Our starting design is a nanobody that sits against a Clr5 domain-containing protein from Hypoxylaceae, using all three CDR loops and part of its framework.

The target sequence is: MEAIQPPETVPTSDTRMTSMIEYRIPSYLVNPENLIRVLRENFQDNYRVKVRNDNYSISTPRKLTKSELIMCH

The starting nanobody is: QVQLQESGGGLVQAGDSLRLSCTTSGSTSNIIITGWFRQAPGEEREFGASINIVGRTKYADSVKGRFTISRDNAKNTVYLQMNSLKAEDTAVYYCAAARISGGRLVLEMTYWGQGTQVTVSS

The predicted pose of the binder on its target:
Amino acid sequence: MEAIQPPETVPTSDTRMTSMIEYRIPSYLVNPENLIRVLRENFQDNYRVKVRNDNYSISTPRKLTKSELIMCH
Amino acid sequence: QVQLQESGGGLVQAGDSLRLSCTTSGSTSNIIITGWFRQAPGEEREFGASINIVGRTKYADSVKGRFTISRDNAKNTVYLQMNSLKAEDTAVYYCAAARISGGRLVLEMTYWGQGTQVTVSS
């Protein structure tokens, strides 16, 4: 059965649930245990962390605050 | 604009202590981490130590236990106390600072000083 999109207002922003803000932070600016604690406290499991070439690539559903960034150190 | 000025470098003997200072000036309100890097001739610049505005510190393994980073907010100055100096500590020491930018999604050392020479003779 063919799926029919709603008439004229198909949300082009359905990807809004996948709209993550990405940070790249050198490892000398982060303590990994503190980073994970900050992310879990604020986002539970809705975040991603990758390590690449001595940098952390961090994806979060909103911009981290100044205080949150400070606490990752 | 932010300016970083290092001072306190010099020639010392192995086993000696030396304290470096890094004074910041200009638009400093968004600086959240200040630290020290060093570069020996023919080598890549390496991280030494860093301190954030709430006093948390990080150290490279090569200096842990011998170097202490600290901050005097009233003087806008970060210090690196270097004890038990070794010939391997000979390098140009650079102060660097990371700031939060409203439009930037990268946290990195953005501001750098000109460096101060530390030479440790045996």

Numbering runs sequentially along each chain, without an antibody scheme. CDR1 and CDR2 meet the target's helical Lys66 and Ile70 and its terminal His73. Framework residues Phe37 and Phe47 rest on the target's Tyr28, while CDR3 forms backbone hydrogen bonds with strand residue Arg24. Every structure here is modelled, and every effect comes from comparing predictions rather than from measurement.

We begin in CDR2, with leucine in place of Ser50. This is predicted to weaken binding. Serine donates or accepts a hydrogen bond with the target's His73, whereas the leucine variant has no reliable pose. A small polar group probably suits this spot better than a bulky hydrocarbon.

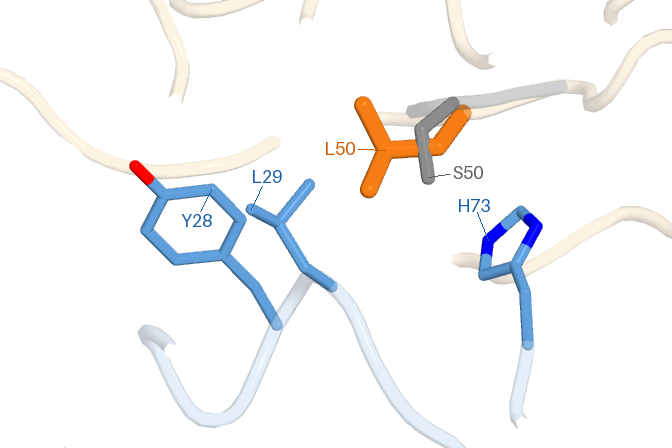
Leucine in place of Ser50 near target Tyr28, Leu29 and His73, with the old side chain gray, the new one orange and target residues blue. Here and below, any dashes link polar atoms that lie close in one sampled model; the description keeps to bonds found in a majority of the models.

Serine in place of Ile100, in CDR3, is computed to be unfavorable. Isoleucine lies against the target's Lys66 and Leu69, but serine reaches only Lys66. Binder residue 107 also loses its backbone bond to Arg24, suggesting that nonpolar bulk at 100 helps seat the loop.

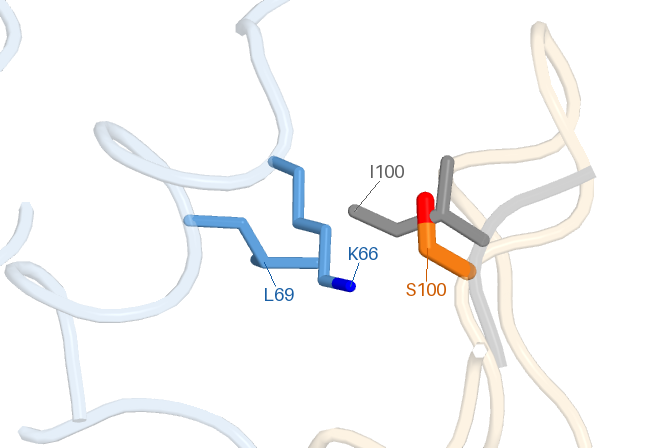
Serine in place of Ile100, beside target Lys66 and Leu69.

The next candidate has arginine in place of Lys58, aspartate in place of Val106 and phenylalanine in place of Met109. Predicted binding is reduced. Arginine adds hydrogen bonds to the target's Ser27 and Tyr28 backbone, and phenylalanine reaches Leu29. However, aspartate makes no lasting contact, and the bond from binder residue 107 to Arg24 disappears. We cannot single out one edit.

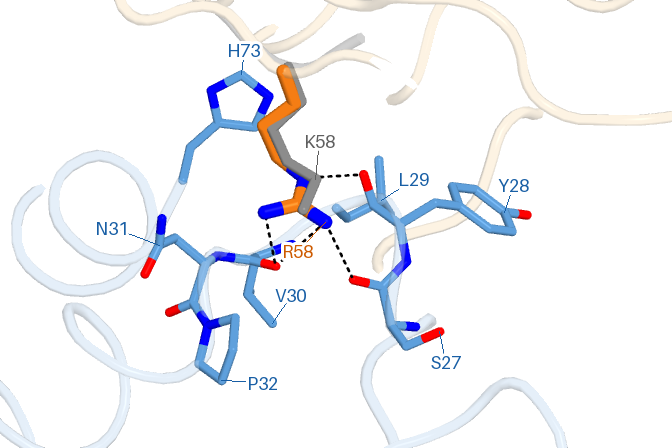
Arginine in place of Lys58, with target Ser27 through Pro32 and His73.

Now take aspartate in place of Gly102 and isoleucine in place of Leu107, both in CDR3. The pair is predicted to strengthen binding. Position 102 gives up a backbone bond to the target's Lys63. Isoleucine retains Arg24 and Ile25 but leaves Leu29. These contacts do not explain the gain. Both edits carry forward in the best design so far.

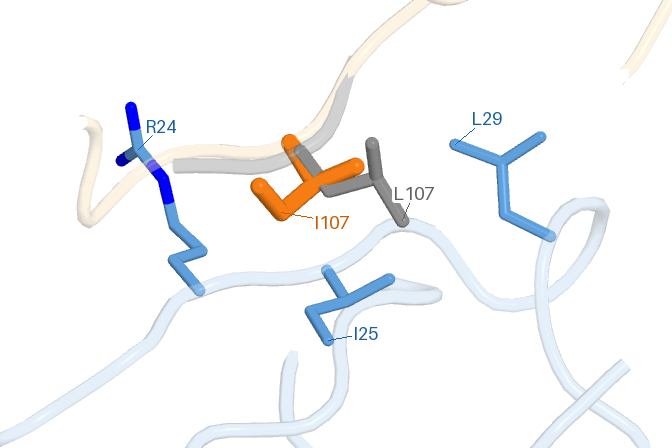
Isoleucine in place of Leu107, beside target Arg24, Ile25 and Leu29.

In CDR2, we try threonine in place of Asn52, serine in place of Arg56 and arginine in place of Lys58. Together they are predicted to be deleterious. Threonine touches the target's Ile70 and His73 but lacks asparagine's hydrogen bonds to them. Serine's new bond to His73 may not compensate.

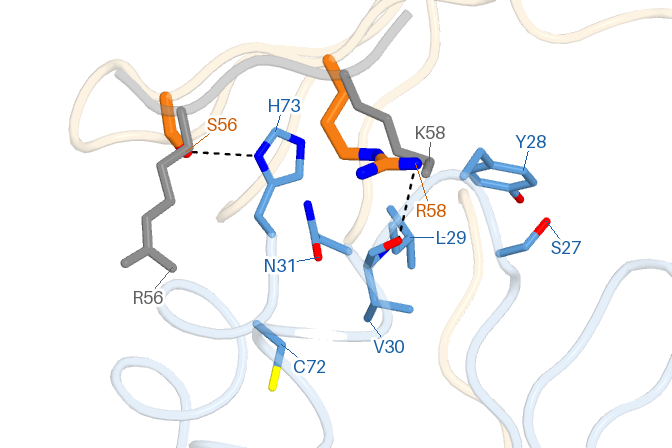
Arginine in place of Lys58 and serine in place of Arg56, near target Tyr28, Val30 and His73.

What about arginine in place of Lys58 alone? It is computed to be unfavorable. Arginine keeps the bond to the target's Val30 backbone, adds one to Ser27, and trades packing on Tyr28 for His73. Leaving Tyr28 may cost more than the extra bond returns.

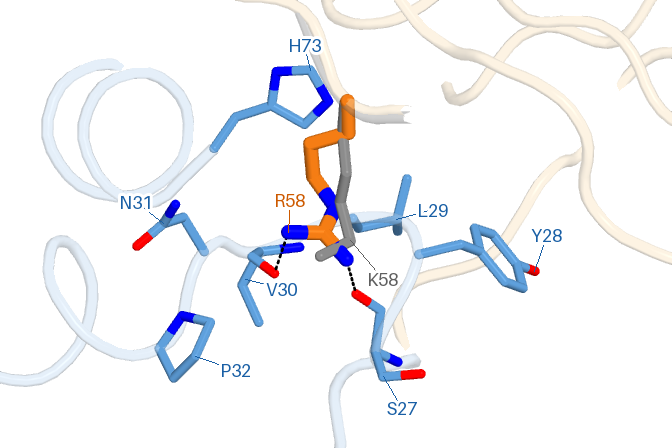
Arginine in place of Lys58, among target Ser27, Tyr28, Val30 and His73.

Next come proline in place of Ser29 in CDR1, tryptophan in place of Asn52 and leucine in place of Ile107. This is predicted to weaken binding greatly. No dependable pose emerges. Proline could disturb the backbone bond to the target's Lys66, and tryptophan could crowd Ile70 and His73, but both explanations are conjecture.

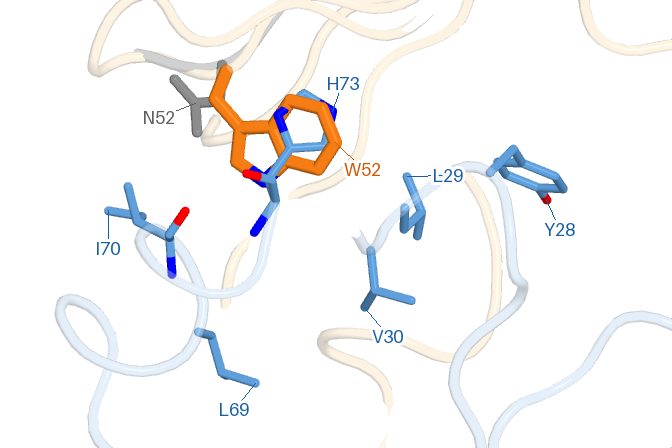
Tryptophan in place of Asn52, laid onto the earlier design's pose near target Ile70 and His73.

With leucine in place of both Ile51 and Ile53, and phenylalanine in place of Ile107, predicted binding is reduced. The CDR2 contacts hardly change. Phenylalanine keeps the Arg24 bond and spreads onto the target's Tyr23 and Leu69, while the binder's Ala98 leaves Leu29. Broader contact at 107 does not ensure a gain.

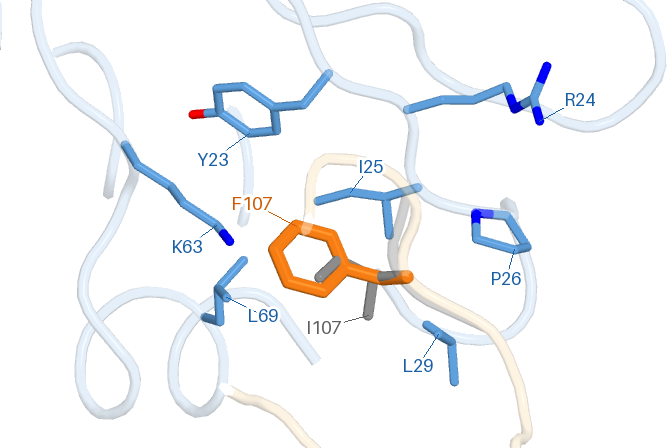
Phenylalanine in place of Ile107, near target Tyr23, Ile25 and Leu69.

Histidine in place of Asn52, with asparagine in place of Arg56, is predicted to be strongly deleterious. The original residues hydrogen-bond to the target's Ile70, Met71 and His73, and the variant cannot be placed with confidence. Perhaps a ring at 52 cannot reproduce the amide's geometry.

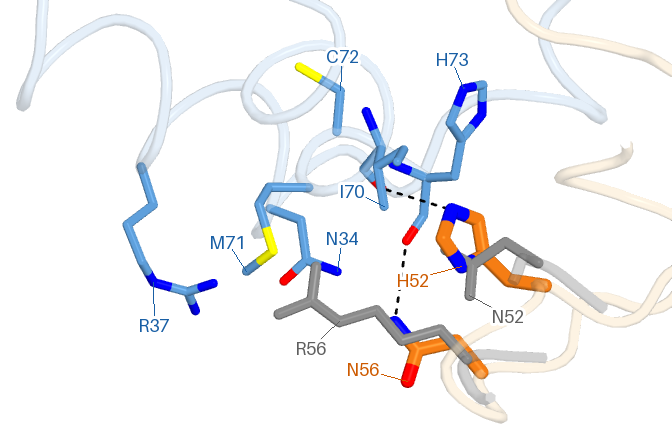
Asparagine in place of Arg56 and histidine in place of Asn52, near target Arg37 and Ile70 through His73.

Consider glutamine in place of Ser29 and phenylalanine in place of Leu105. The combination is computed to be unfavorable. Phenylalanine preserves leucine's contacts along the target strand, but glutamine only grazes Lys66. The lost backbone bond there is a plausible cause.

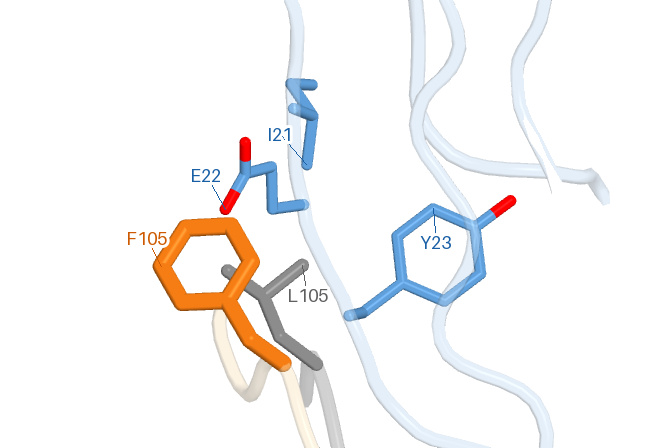
Phenylalanine in place of Leu105, beside target Ile21, Glu22 and Tyr23.

Glycine in place of Arg56 is predicted to be beneficial. Arginine packs against and hydrogen-bonds to the target's Met71, but also brings positive charge close to the target's Arg37. Glycine merely brushes His73, and the binder's Asn52 now packs on Ile70 instead of bonding to it. Relief of repulsion probably outweighs the lost contacts. Earlier replacements of Arg56 came with Asn52 edits, which may have hidden that benefit. Glycine joins the best design so far.

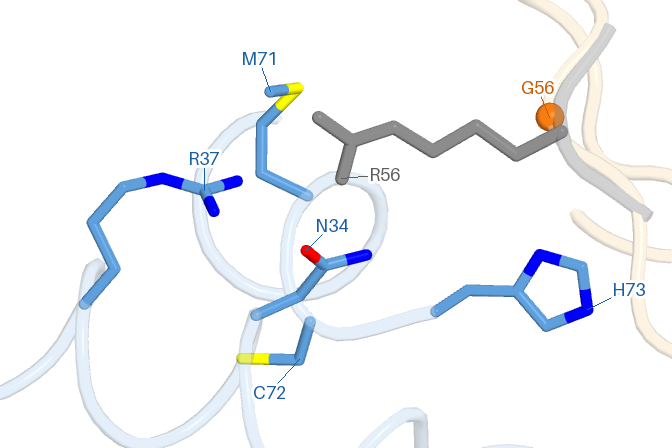
Glycine in place of Arg56, near target Arg37, Met71 and His73.

With phenylalanine in place of Met109 in CDR3, predicted binding is sharply reduced. Both side chains lie on the target's Tyr28 and Leu29, but the binder's Ile107 loses its backbone bond to Arg24. That bond also vanished in the earlier candidate containing Phe109, so the rigid ring may displace the loop where flexible methionine fits.

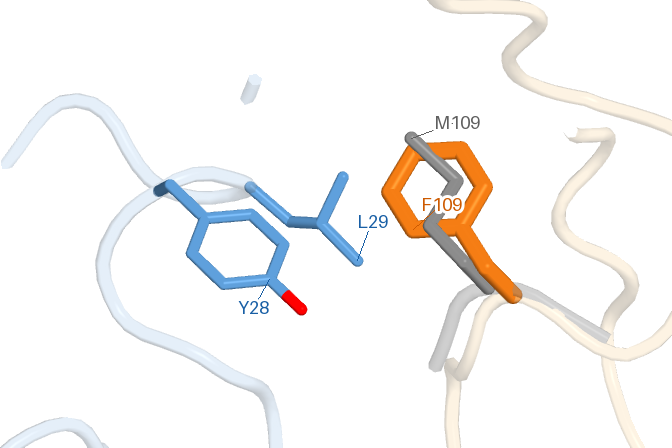
Phenylalanine in place of Met109, against target Tyr28 and Leu29.

We turn to glutamate in place of Ser29, threonine in place of Val54 and phenylalanine in place of Ile107. These are computed to be highly unfavorable. Position 54 stays marginal, and phenylalanine gains the target's Leu29 and Leu69. Yet the backbone bonds from 29 to Lys66 and from 107 to Arg24 are both gone, possibly loosening two loops at once.

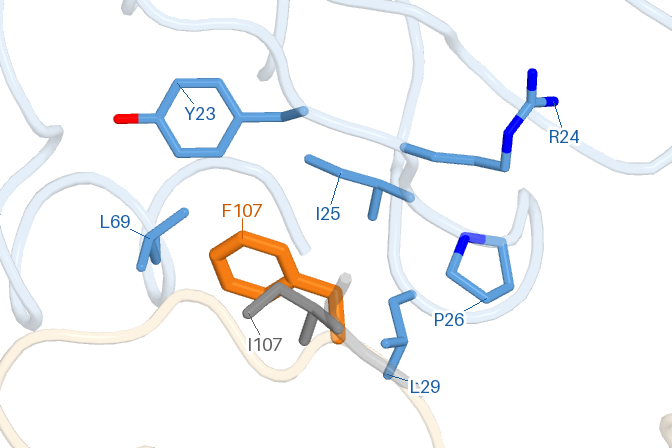
Phenylalanine in place of Ile107, near target Arg24, Ile25, Leu29 and Leu69.

Threonine in place of Leu105 is predicted to be roughly neutral. It loses the target's Ile21 and Glu22 but keeps Tyr23 and the backbone bond to Arg24, while the binder's Asn30 gains a bond to Lys66. Backbone pairing may matter more here than side-chain size. We keep leucine.

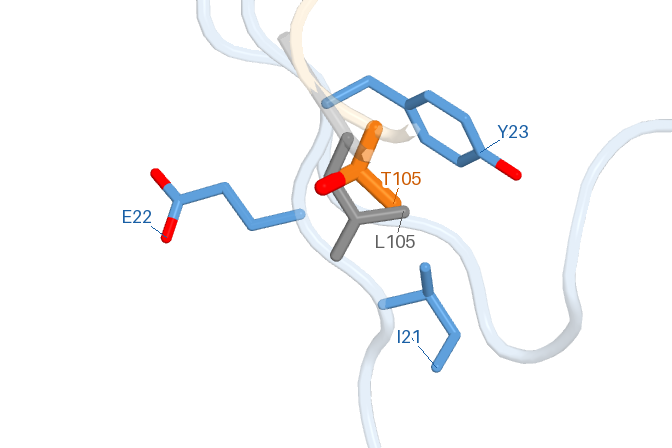
Threonine in place of Leu105, beside target Ile21, Glu22 and Tyr23.

Lysine in place of Gly56, with arginine in place of Lys58, is predicted to weaken binding substantially. Arginine again leaves its packing on the target's Tyr28, although it bonds to that backbone. Lysine scarcely reaches His73 and restores positive charge at 56, which may be unwelcome.

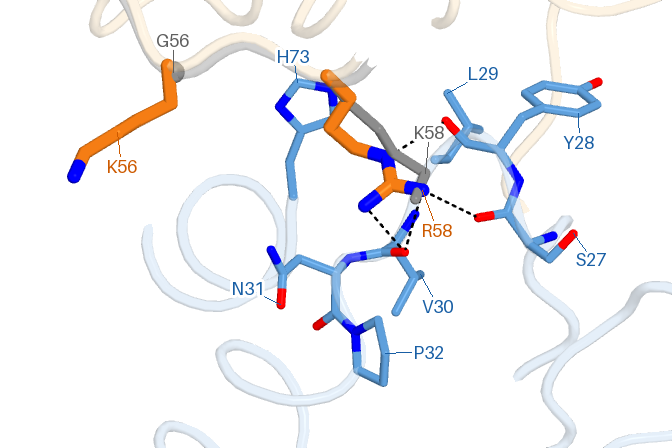
Arginine in place of Lys58 and lysine in place of Gly56, near target Tyr28, Val30 and His73.

Another candidate has serine in place of Gly56, arginine in place of Lys58 and threonine in place of Gly103 in CDR3. Predicted binding is greatly reduced. Serine gains hydrogen bonds to the target's His73, arginine shifts from Tyr28 to His73, and position 103 still only skims Lys63. The contacts leave so large a drop unexplained, though either glycine may allow a useful backbone shape.

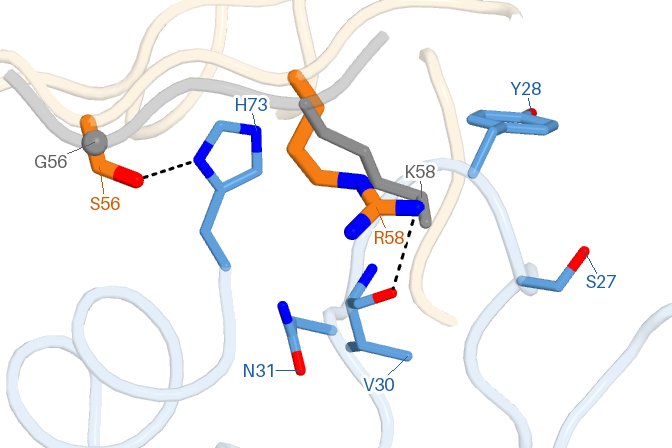
Arginine in place of Lys58 and serine in place of Gly56, with target Tyr28, Val30 and His73.

Now we combine threonine in place of Ile53, arginine in place of Lys58 and valine in place of Ile100. Predicted binding is improved. Threonine largely withdraws from the target's Ile70, arginine trades Tyr28 for His73, and valine keeps Leu69 while releasing Lys66. These changes offer no clear explanation, and arginine alone was unfavorable in an earlier background. All three edits are kept, with the credit belonging to the combination.

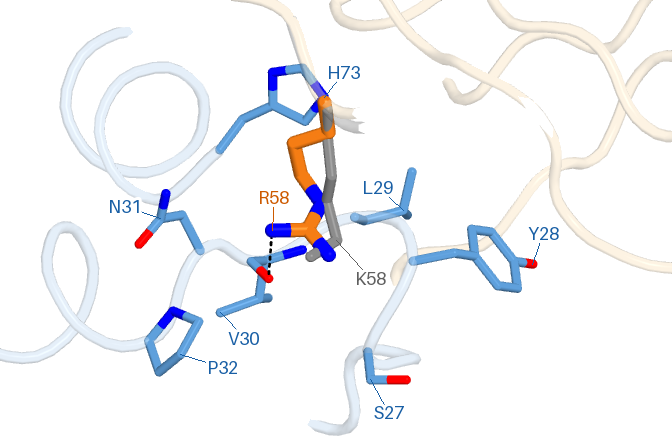
Arginine in place of Lys58, near target Tyr28, Val30 and His73.

That candidate is the best overall, with a confidently modelled interface and much stronger predicted binding than the start. It carries Thr53, Gly56, Arg58, Val100, Asp102 and Ile107.

Its sequence is: QVQLQESGGGLVQAGDSLRLSCTTSGSTSNIIITGWFRQAPGEEREFGASINTVGGTRYADSVKGRFTISRDNAKNTVYLQMNSLKAEDTAVYYCAAARVSDGRLVIEMTYWGQGTQVTVSS

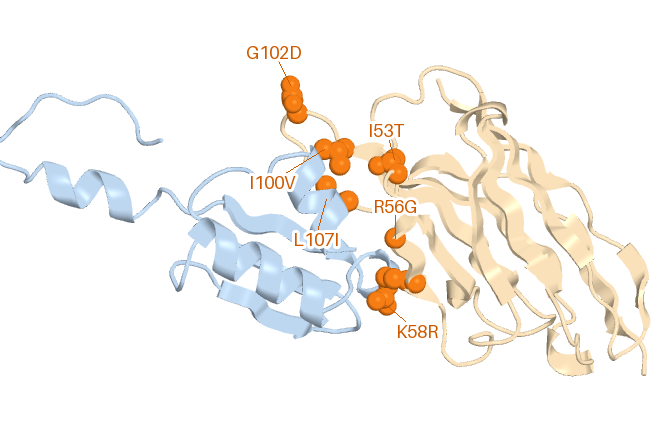
The whole final complex, with the target pale blue, the binder pale orange and side chains that differ from the start as orange spheres.

So what does this target want? The predictions favor backbone pairing from binder positions 105 and 107 to the target's Arg24, with isoleucine at 107 and some freedom of side chain at 105. They favor a nonpolar cover for the target's Tyr28 and Leu29, supplied by the binder's Ile33, Phe37, Phe47 and flexible Met109. Along the target's Lys66 to Ile70 helix, they favor serine at 29 and aliphatic residues at 32 and 100. The target's His73 suits compact polar partners, Ser50 and Asn52, with glycine nearby at 56. Position 58 bonds to the Val30 backbone through a long basic side chain, though arginine is favored only in combination with Thr53 and Val100.

The predictions argue against positive charge at 56, bulk at 50, serine at 100 and phenylalanine at 109. Rings at 52 and 107 also fare poorly, though only in combined edits. Above all, they favor preserving the backbone bonds to the target's Arg24 and Lys66 over adding side-chain contacts.